Side-chain changes in a minibinder against ribosome-binding factor A

The binder covered a surface running from an N-terminal helix of the target, across a group of strands, to its C-terminal helix. The target was ribosome-binding factor A from Candidatus Falkowbacteria, possibly a single domain of it, and the binder was a helical protein of 94 residues. All structures and binding effects described here came from computation, and none was measured.

Target sequence: MSLRTEQFSKLLKRELGEYFLKEIEFPNGCFATITRINVAPDLKYGEVWLSILPEKFVPVALKTISKRIHGFEKKFFKKSSSKFIPKLIFKLDTGESEAEEVERLIAQIQDESNSIK

Starting binder sequence: SVKDLAKFVVHVSYIILRELAKRAGPEEVEKLLEIKRLIKEVEKEIEKPEIDEKELFRLLKKLIFEVSLEAEDLEEYKGEIEKLGKLVEKAEKQ

The two are predicted to dock like this:
């Protein structure tokens, strides 16, 4: 991922996350958030990964997001120096790998600390 | 349900902890381990036959607080952390 693409993905995640917090009301008992955004190198597509719990709310949460995404795209376009906004593709993030990756990263830091000593 | 909320808080906390661990050096390891310990305590509480909701809310608030302190510089997750705090506060009042 290029530096330009990475910086754009961070901006998009921050702005979309703020929009979700302020402008989107999910059904009672539905918890939804953006876990990561991957923007294609040509900036034409952005994958927006979502965590939605409980799973039974997935269809209605996606519908709610779909209804409100047009407002976000309009606001984001005005703030962006780019005249183009990526087409957003929403995907479900199951979160299965995060715990294992955390364990690996912490172990690596500890091994580096022992090597220095 | 309070269990579903706790699972959501755990999930988001793991995502943020991963990002913190990518940036961390040896001097941050104890803070990362404390956050991981809190996540494990939440997971243990929600798997009990009878959940102690008072203890669960205490753990959730402590977890969110520790995550917010360590993730102060992660601008792209600031909204998610704020959301977690508001969700827990709202659920506790019910």
């Amino acid at each position: 991922m290029s530096l330009r693409t990475e910086q754009f993905s961070k901006l998009l995640k921050r702005e979309l996350g703020e929009y979700f917090l302020k402008e989107i009301e999910f059904p009672n008992g539905c918890f939804a958030t953006i876990t990561r955004i991957n923007v294609a190198p040509d900036l034409k597509y952005g994958e927006v990964w979502l965590s939605i719990l409980p799973e039974k709310f997935v269809p209605v949460a996606l519908k709610t997001i779909s209804k409100r995404i047009h407002g976000f795209e309009k606001k984001f376009f005005k703030k962006s120096s780019s005249k183009f906004i990526p087409k957003l593709i929403f995907k479900l993030d199951t979160g299965e790998s995060e715990a294992e990756e955390v364990e690996r990263l912490i172990a690596q830091i500890q091994d580096e600390s022992n090597s220095i000593k | 349900s309070v269990k579903d909320l706790a699972k959501f808080v755990v999930h988001v906390s793991y995502i943020i902890l991963r990002e913190l661990a990518k940036r961390a050096g040896p001097e941050e390891v104890e803070k990362l381990l404390e956050i991981k310990r809190l996540i494990k305590e939440v997971e243990k509480e929600i798997e009990k036959p009878e959940i102690d909701e008072k203890e669960l809310f205490r753990l959730l608030k402590k977890l969110i607080f520790e995550v917010s302190l360590e993730a102060e510089d992660l601008e792209e997750y600031k909204g998610e952390i704020e959301k977690l705090g508001k969700l827990v506060e709202k659920a506790e009042k019910q």

The target offered basic side chains at Lys10, Lys13 and Arg14, a strand patch from Phe31 to Thr35, and a helical face where Val102, Leu105, Ile106 and Ile109 lay among glutamates. The binder's first helix spanned the strands and that face, its second helix also met that face, and its fourth lay along the N-terminal helix and the strands. Each round altered the running best and was compared with it.

In round 1, changing binder Ala21 to Leu was expected to make little difference. Alanine had touched only target Leu105, whereas leucine also reached Val102 and Ile106. The binder's second helix lost contacts with target Glu103, Ile106 and Gln110, which may have offset the gain. The starting design remained the running best.

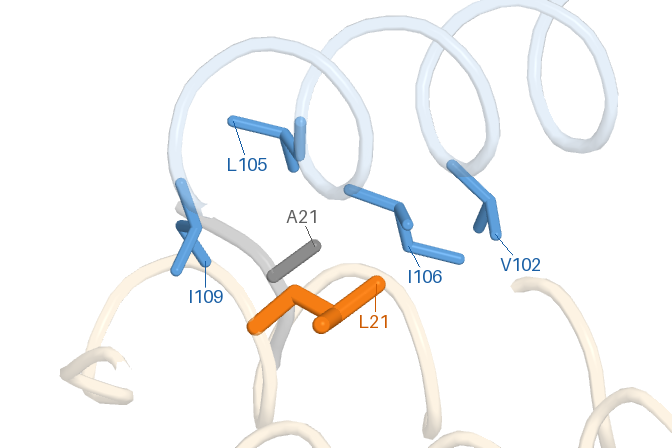
Binder Ala21 to Leu beside target Val102, Leu105, Ile106 and Ile109, with the old side chain gray, the new one orange and the target's residues blue. The close-ups each come from a single predicted structure, whose polar contacts are dashed; the text goes by what most predictions agree on, which may be fewer bonds.

Round 2 combined binder Leu17 to Val with Tyr77 to Val, with no expected effect to speak of. Val17 still rested on target Val102. Val77 gave up the tyrosine's packing on target Lys13 and its hydrogen bond to the Thr35 backbone, but binder Arg18 took up bonding to that backbone, perhaps compensating. Neither change was kept.

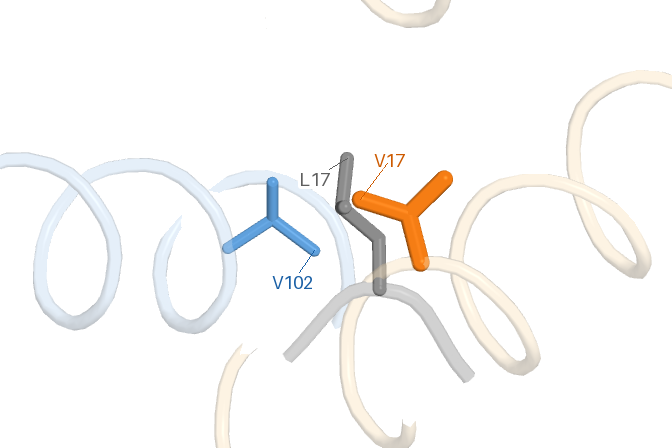
Binder Leu17 to Val next to target Val102.

Binder Phe8 to Asp, in round 3, was expected to hurt severely and was discarded. The aromatic ring had lain across target Phe31, Ala32 and Thr33, and the variant could not be placed on the target with confidence. A negative charge was probably costly to bury against this uncharged patch.

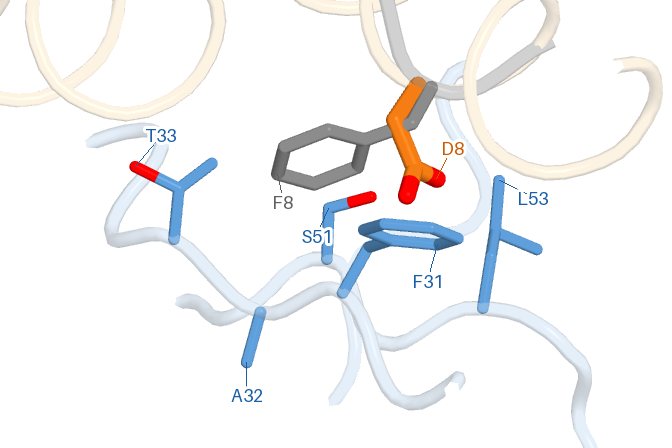
Binder Phe8 to Asp, overlaid on the earlier design's pose, with target Phe31, Ala32, Thr33, Ser51 and Leu53.

Round 4 changed binder Ala24 to Met, which was expected neither to help nor to hurt. Both side chains only grazed target Ile109 from a loop, so the longer one apparently found nothing more to cover. Alanine stayed.

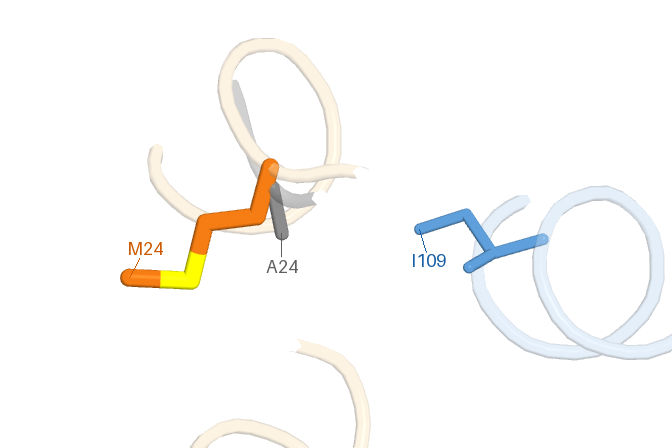
Binder Ala24 to Met near target Ile109.

In round 5, binder Gly79 to Pro was expected to help. Glycine, in the fourth helix, had scarcely reached target Leu21, while the proline ring settled against target Gly17 and Glu18. A glycine leaves room on a helix surface that a compact nonpolar ring can fill, and proline may also have stiffened the binder's backbone. This design became the running best.

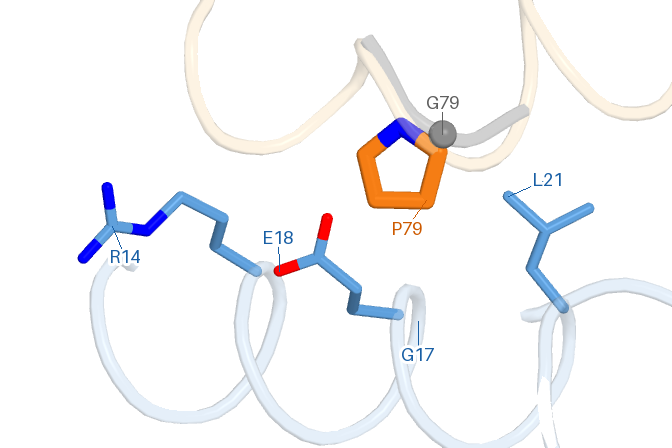
Binder Gly79 to Pro facing target Arg14, Gly17, Glu18 and Leu21.

Round 6 paired binder Arg18 to Lys with Ala21 to Leu, and together they were expected to help. In the running best, arginine had only packed against target Glu101, whereas lysine formed salt bridges to Glu98 and Glu101. Leucine extended alanine's contact with target Leu105 to Val102, Ile106 and Ile109. Leucine alone had been neutral in an earlier background, which hinted at a role for lysine but did not isolate it. Both were carried forward.

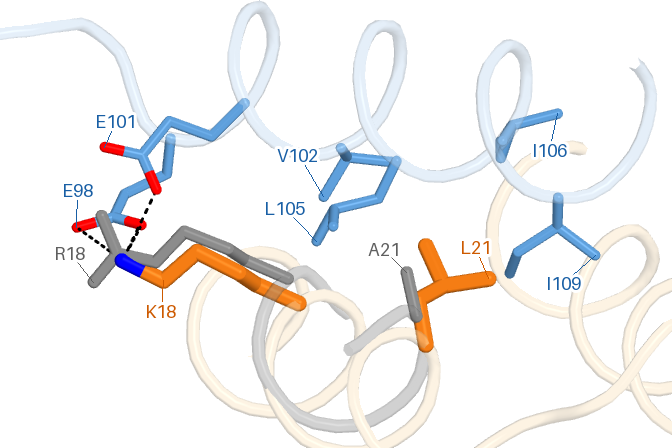
Binder Arg18 to Lys and Ala21 to Leu along target Glu98, Glu101, Val102, Leu105, Ile106 and Ile109.

Round 7 tested binder Leu87 to Met, a change expected to hurt. Either side chain packed on target Phe31. Elsewhere, binder His11 lost target Leu53 and binder Pro79 lost target Arg14, while binder Glu76 regained a backbone hydrogen bond to target Lys13. The longer methionine may have shifted the fit, though the local contacts gave no clear reason. It was not kept.

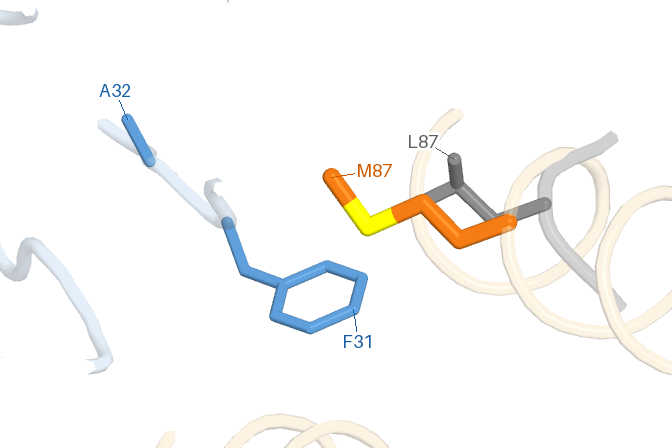
Binder Leu87 to Met beside target Phe31 and Ala32.

The changes of round 8, binder Glu80 to Asn and Lys83 to Asn, were jointly expected to help. Glu80 had bonded to and packed on target Thr33, while Asn80 hydrogen-bonded to Lys13, Thr33 and the Ile34 backbone. An amide both donates and accepts hydrogen bonds, which plausibly suited this junction of helix and strand. Asn83 kept the lysine's contact with target Leu21 but lacked its bond to the Ala32 backbone. The pair entered the running best, with their separate contributions unknown.

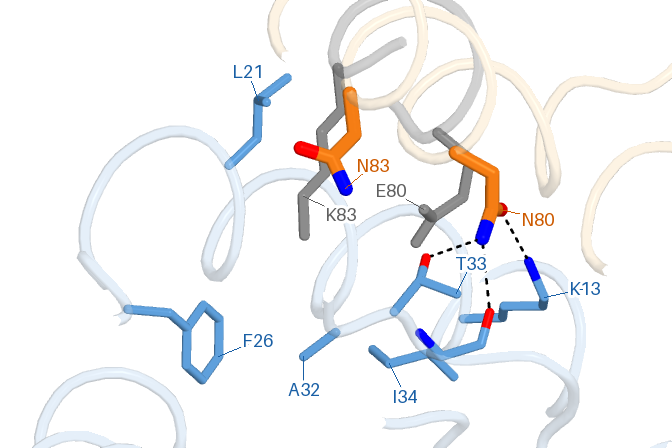
Binder Glu80 to Asn and Lys83 to Asn among target Lys13, Leu21, Phe26, Ala32, Thr33 and Ile34.

For binder Phe65 to Lys, in round 9, the expected effect was negligible. Neither residue made lasting contact with the target from this position in the third helix, and phenylalanine was retained.

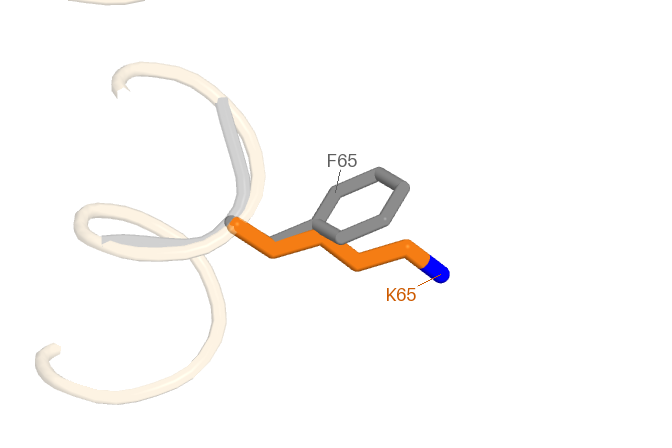
Binder Phe65 to Lys, with no target residue near enough to be drawn.

Round 10 changed binder Lys18 to Asn and Glu75 to Ala, leaving predicted binding about level. Asparagine replaced the salt bridge to target Glu98 with a hydrogen bond and still packed on Glu101, so a neutral donor seemed an adequate substitute. Ala75 lost most of the glutamate's contact with target Arg14. The running best stood.

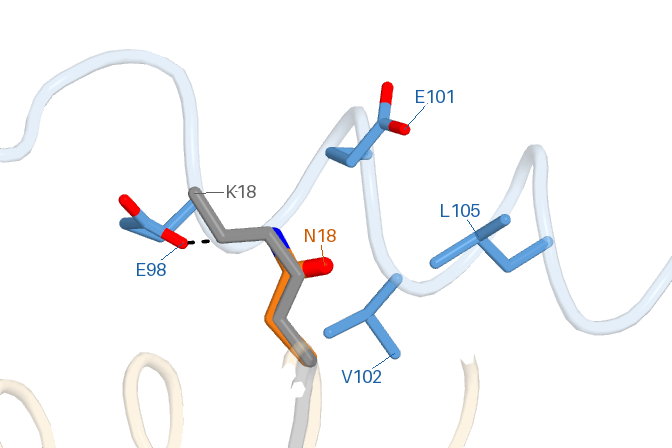
Binder Lys18 to Asn near target Glu98, Glu101, Val102 and Leu105.

Binder Leu21 to Lys and Glu76 to Pro, made together in round 11, were expected to hurt. Lysine kept target Leu105, reached Ile109 and bonded to Gln108, but abandoned Val102 and Ile106. Binder Pro26 also came away from target Ile109 and Ser113. Pro76 preserved the glutamate's contacts with target Lys10 and Lys13. Poorer nonpolar packing was a plausible cause, although an effect of the new proline could not be excluded. Both were dropped.

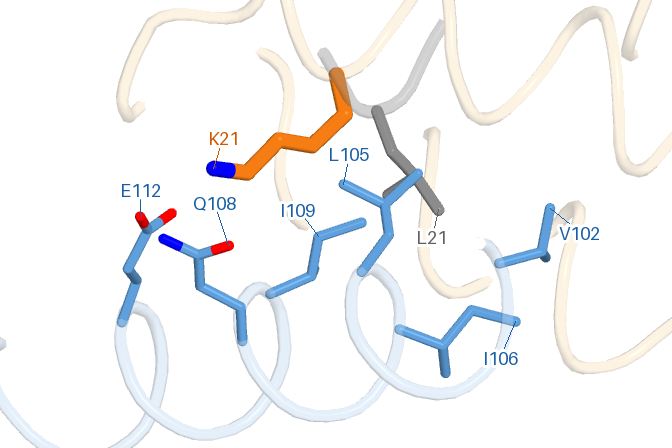
Binder Leu21 to Lys with target Val102, Leu105, Ile106, Gln108, Ile109 and Glu112.

In round 12, binder Lys36 to Arg was expected to leave binding much as it was. Both basic side chains formed a salt bridge with target Glu103, and arginine's extra packing on Ile106 brought no evident benefit. Lysine remained.

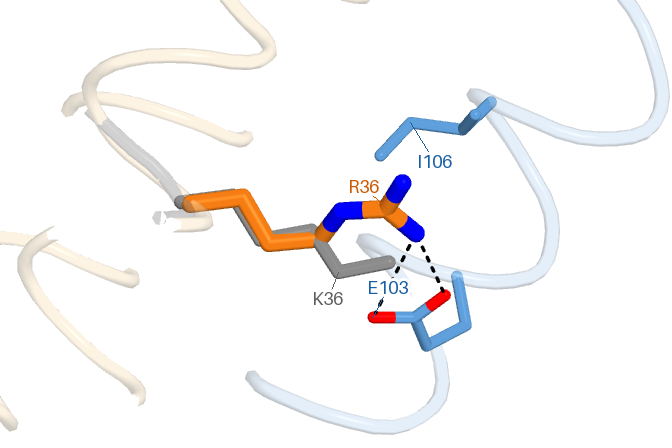
Binder Lys36 to Arg beside target Glu103 and Ile106.

Round 13 introduced binder Lys7 to His and Glu75 to Arg, with little expected consequence. Position 7 only brushed target Leu53 in either form. Arg75 largely withdrew from target Arg14, where the glutamate had packed. Tolerance of this charge reversal suggested a peripheral position, and neither change was adopted.

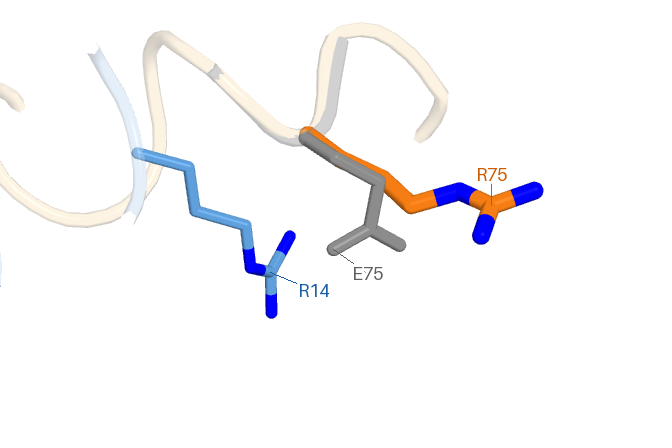
Binder Glu75 to Arg near target Arg14.

Binder Phe8 to Asn, in round 14, was expected to be roughly neutral. Asparagine kept target Phe31 and exchanged the ring's packing on Ala32, Thr33 and Leu53 for a hydrogen bond to Thr33, while binder Asn80 lost its own bond to that threonine. Since aspartate is similar in size, its earlier penalty probably reflected charge more than the missing ring, though the backgrounds differed. Phenylalanine stayed.

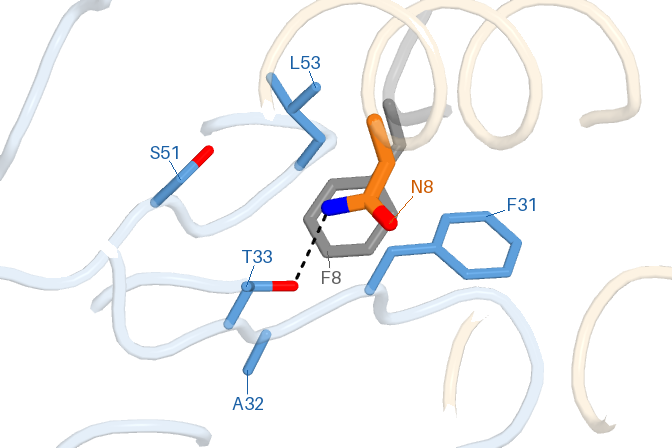
Binder Phe8 to Asn over target Phe31, Ala32, Thr33, Ser51 and Leu53.

Round 15 changed binder Leu87 to Asn, which was expected to help. Asparagine still packed on target Phe31, and the gains appeared in the binder's first helix, where His11 bonded to and packed on target Asp93 and Tyr14 reached target Glu98. Given the result with methionine, a smaller side chain may have let the binder sit more snugly. The variant became the running best.

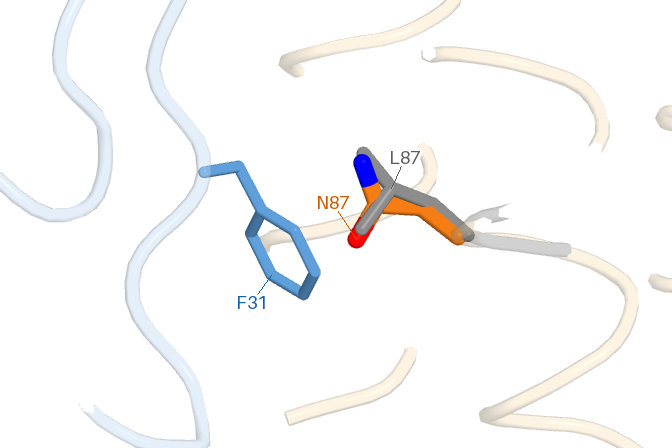
Binder Leu87 to Asn against target Phe31.

Little change was expected from binder Asp4 to Asn in round 16. Asparagine held on to target Pro54 but lost Phe31, and binder His11 parted from target Asp93. That bond therefore seemed unlikely to explain the previous gain by itself. Aspartate was retained.

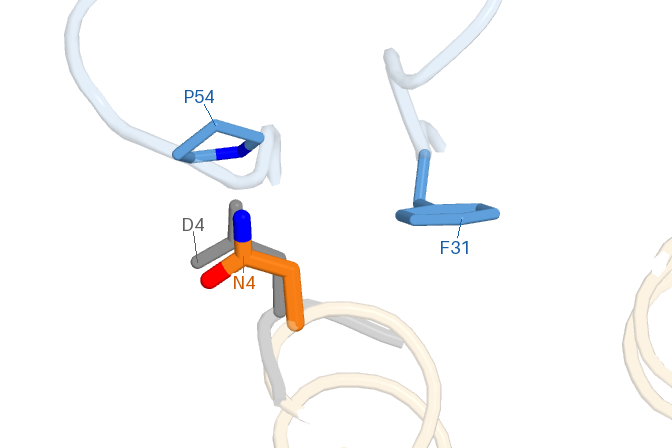
Binder Asp4 to Asn near target Phe31 and Pro54.

In round 17, binder Glu76 to Asp was expected to do about as well as the running best. The shorter acid preserved the packing on target Lys10 and Lys13 and the backbone hydrogen bond to Lys13, so length appeared to matter little. It was not taken up.

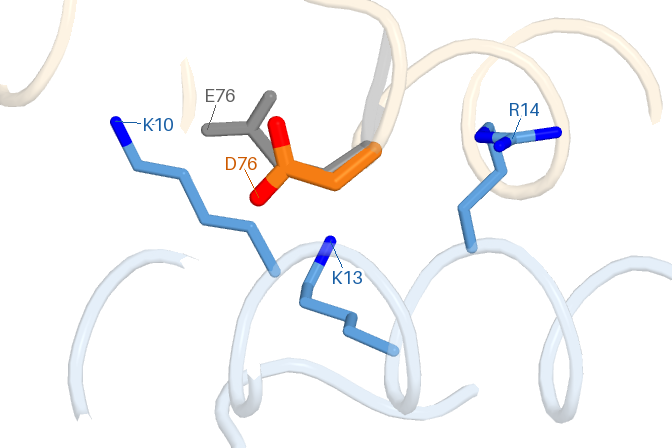
Binder Glu76 to Asp facing target Lys10, Lys13 and Arg14.

Round 18 combined binder Tyr14 to Lys with Glu76 to Gly, and the pair was expected to hurt. The tyrosine had covered target Glu98, Ala99 and Val102, which lysine hardly touched. Glycine kept the backbone bond to target Lys13 but had no side chain to pack on Lys10 or Lys13. Either loss could have been responsible, and both changes were rejected.

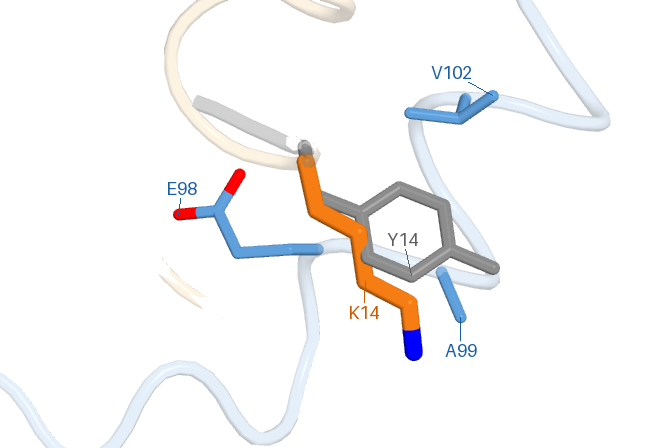
Binder Tyr14 to Lys beside target Glu98, Ala99 and Val102.

Binder Glu82 to Val, in round 19, carried no clear expected gain or loss. Both residues packed on target Leu21, and the more hydrophobic one added no new partner. The running best was unchanged.

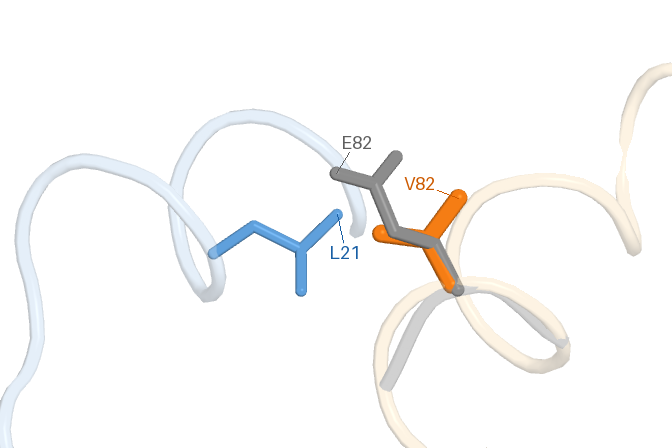
Binder Glu82 to Val next to target Leu21.

The best design overall was that of round 15, carrying Arg18 to Lys, Ala21 to Leu, Gly79 to Pro, Glu80 to Asn, Lys83 to Asn and Leu87 to Asn. It was predicted to bind far better than the starting design, with a confidently modelled interface.

Final binder sequence: SVKDLAKFVVHVSYIILKELLKRAGPEEVEKLLEIKRLIKEVEKEIEKPEIDEKELFRLLKKLIFEVSLEAEDLEEYKPNIENLGKNVEKAEKQ

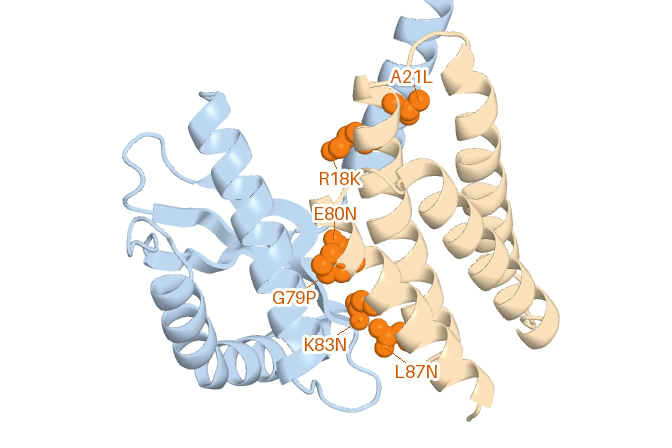
The whole final complex, with the target pale blue, the binder pale orange and the side chains that differ from the start as orange spheres.

Along the target's C-terminal helix, the predictions favored nonpolar cover from binder Tyr14 and Leu21, flanked by Lys18 facing target Glu98 and Glu101 and by a basic residue at binder position 36 facing Glu103. At the target's N-terminal helix and adjoining strands, they favored a compact proline at binder position 79 and the asparagine pair at 80 and 83. Near target Phe31, they preferred asparagine to leucine at binder position 87 and accepted either phenylalanine or asparagine at position 8.

The predictions weighed most heavily against aspartate at binder position 8, and also against methionine at 87. Lysine at 14 or 21 was disfavored only in combination with proline or glycine at 76, leaving an acid as the safer choice there. Changes at binder positions with little or no target contact, such as 7, 24 and 65, offered no expected benefit.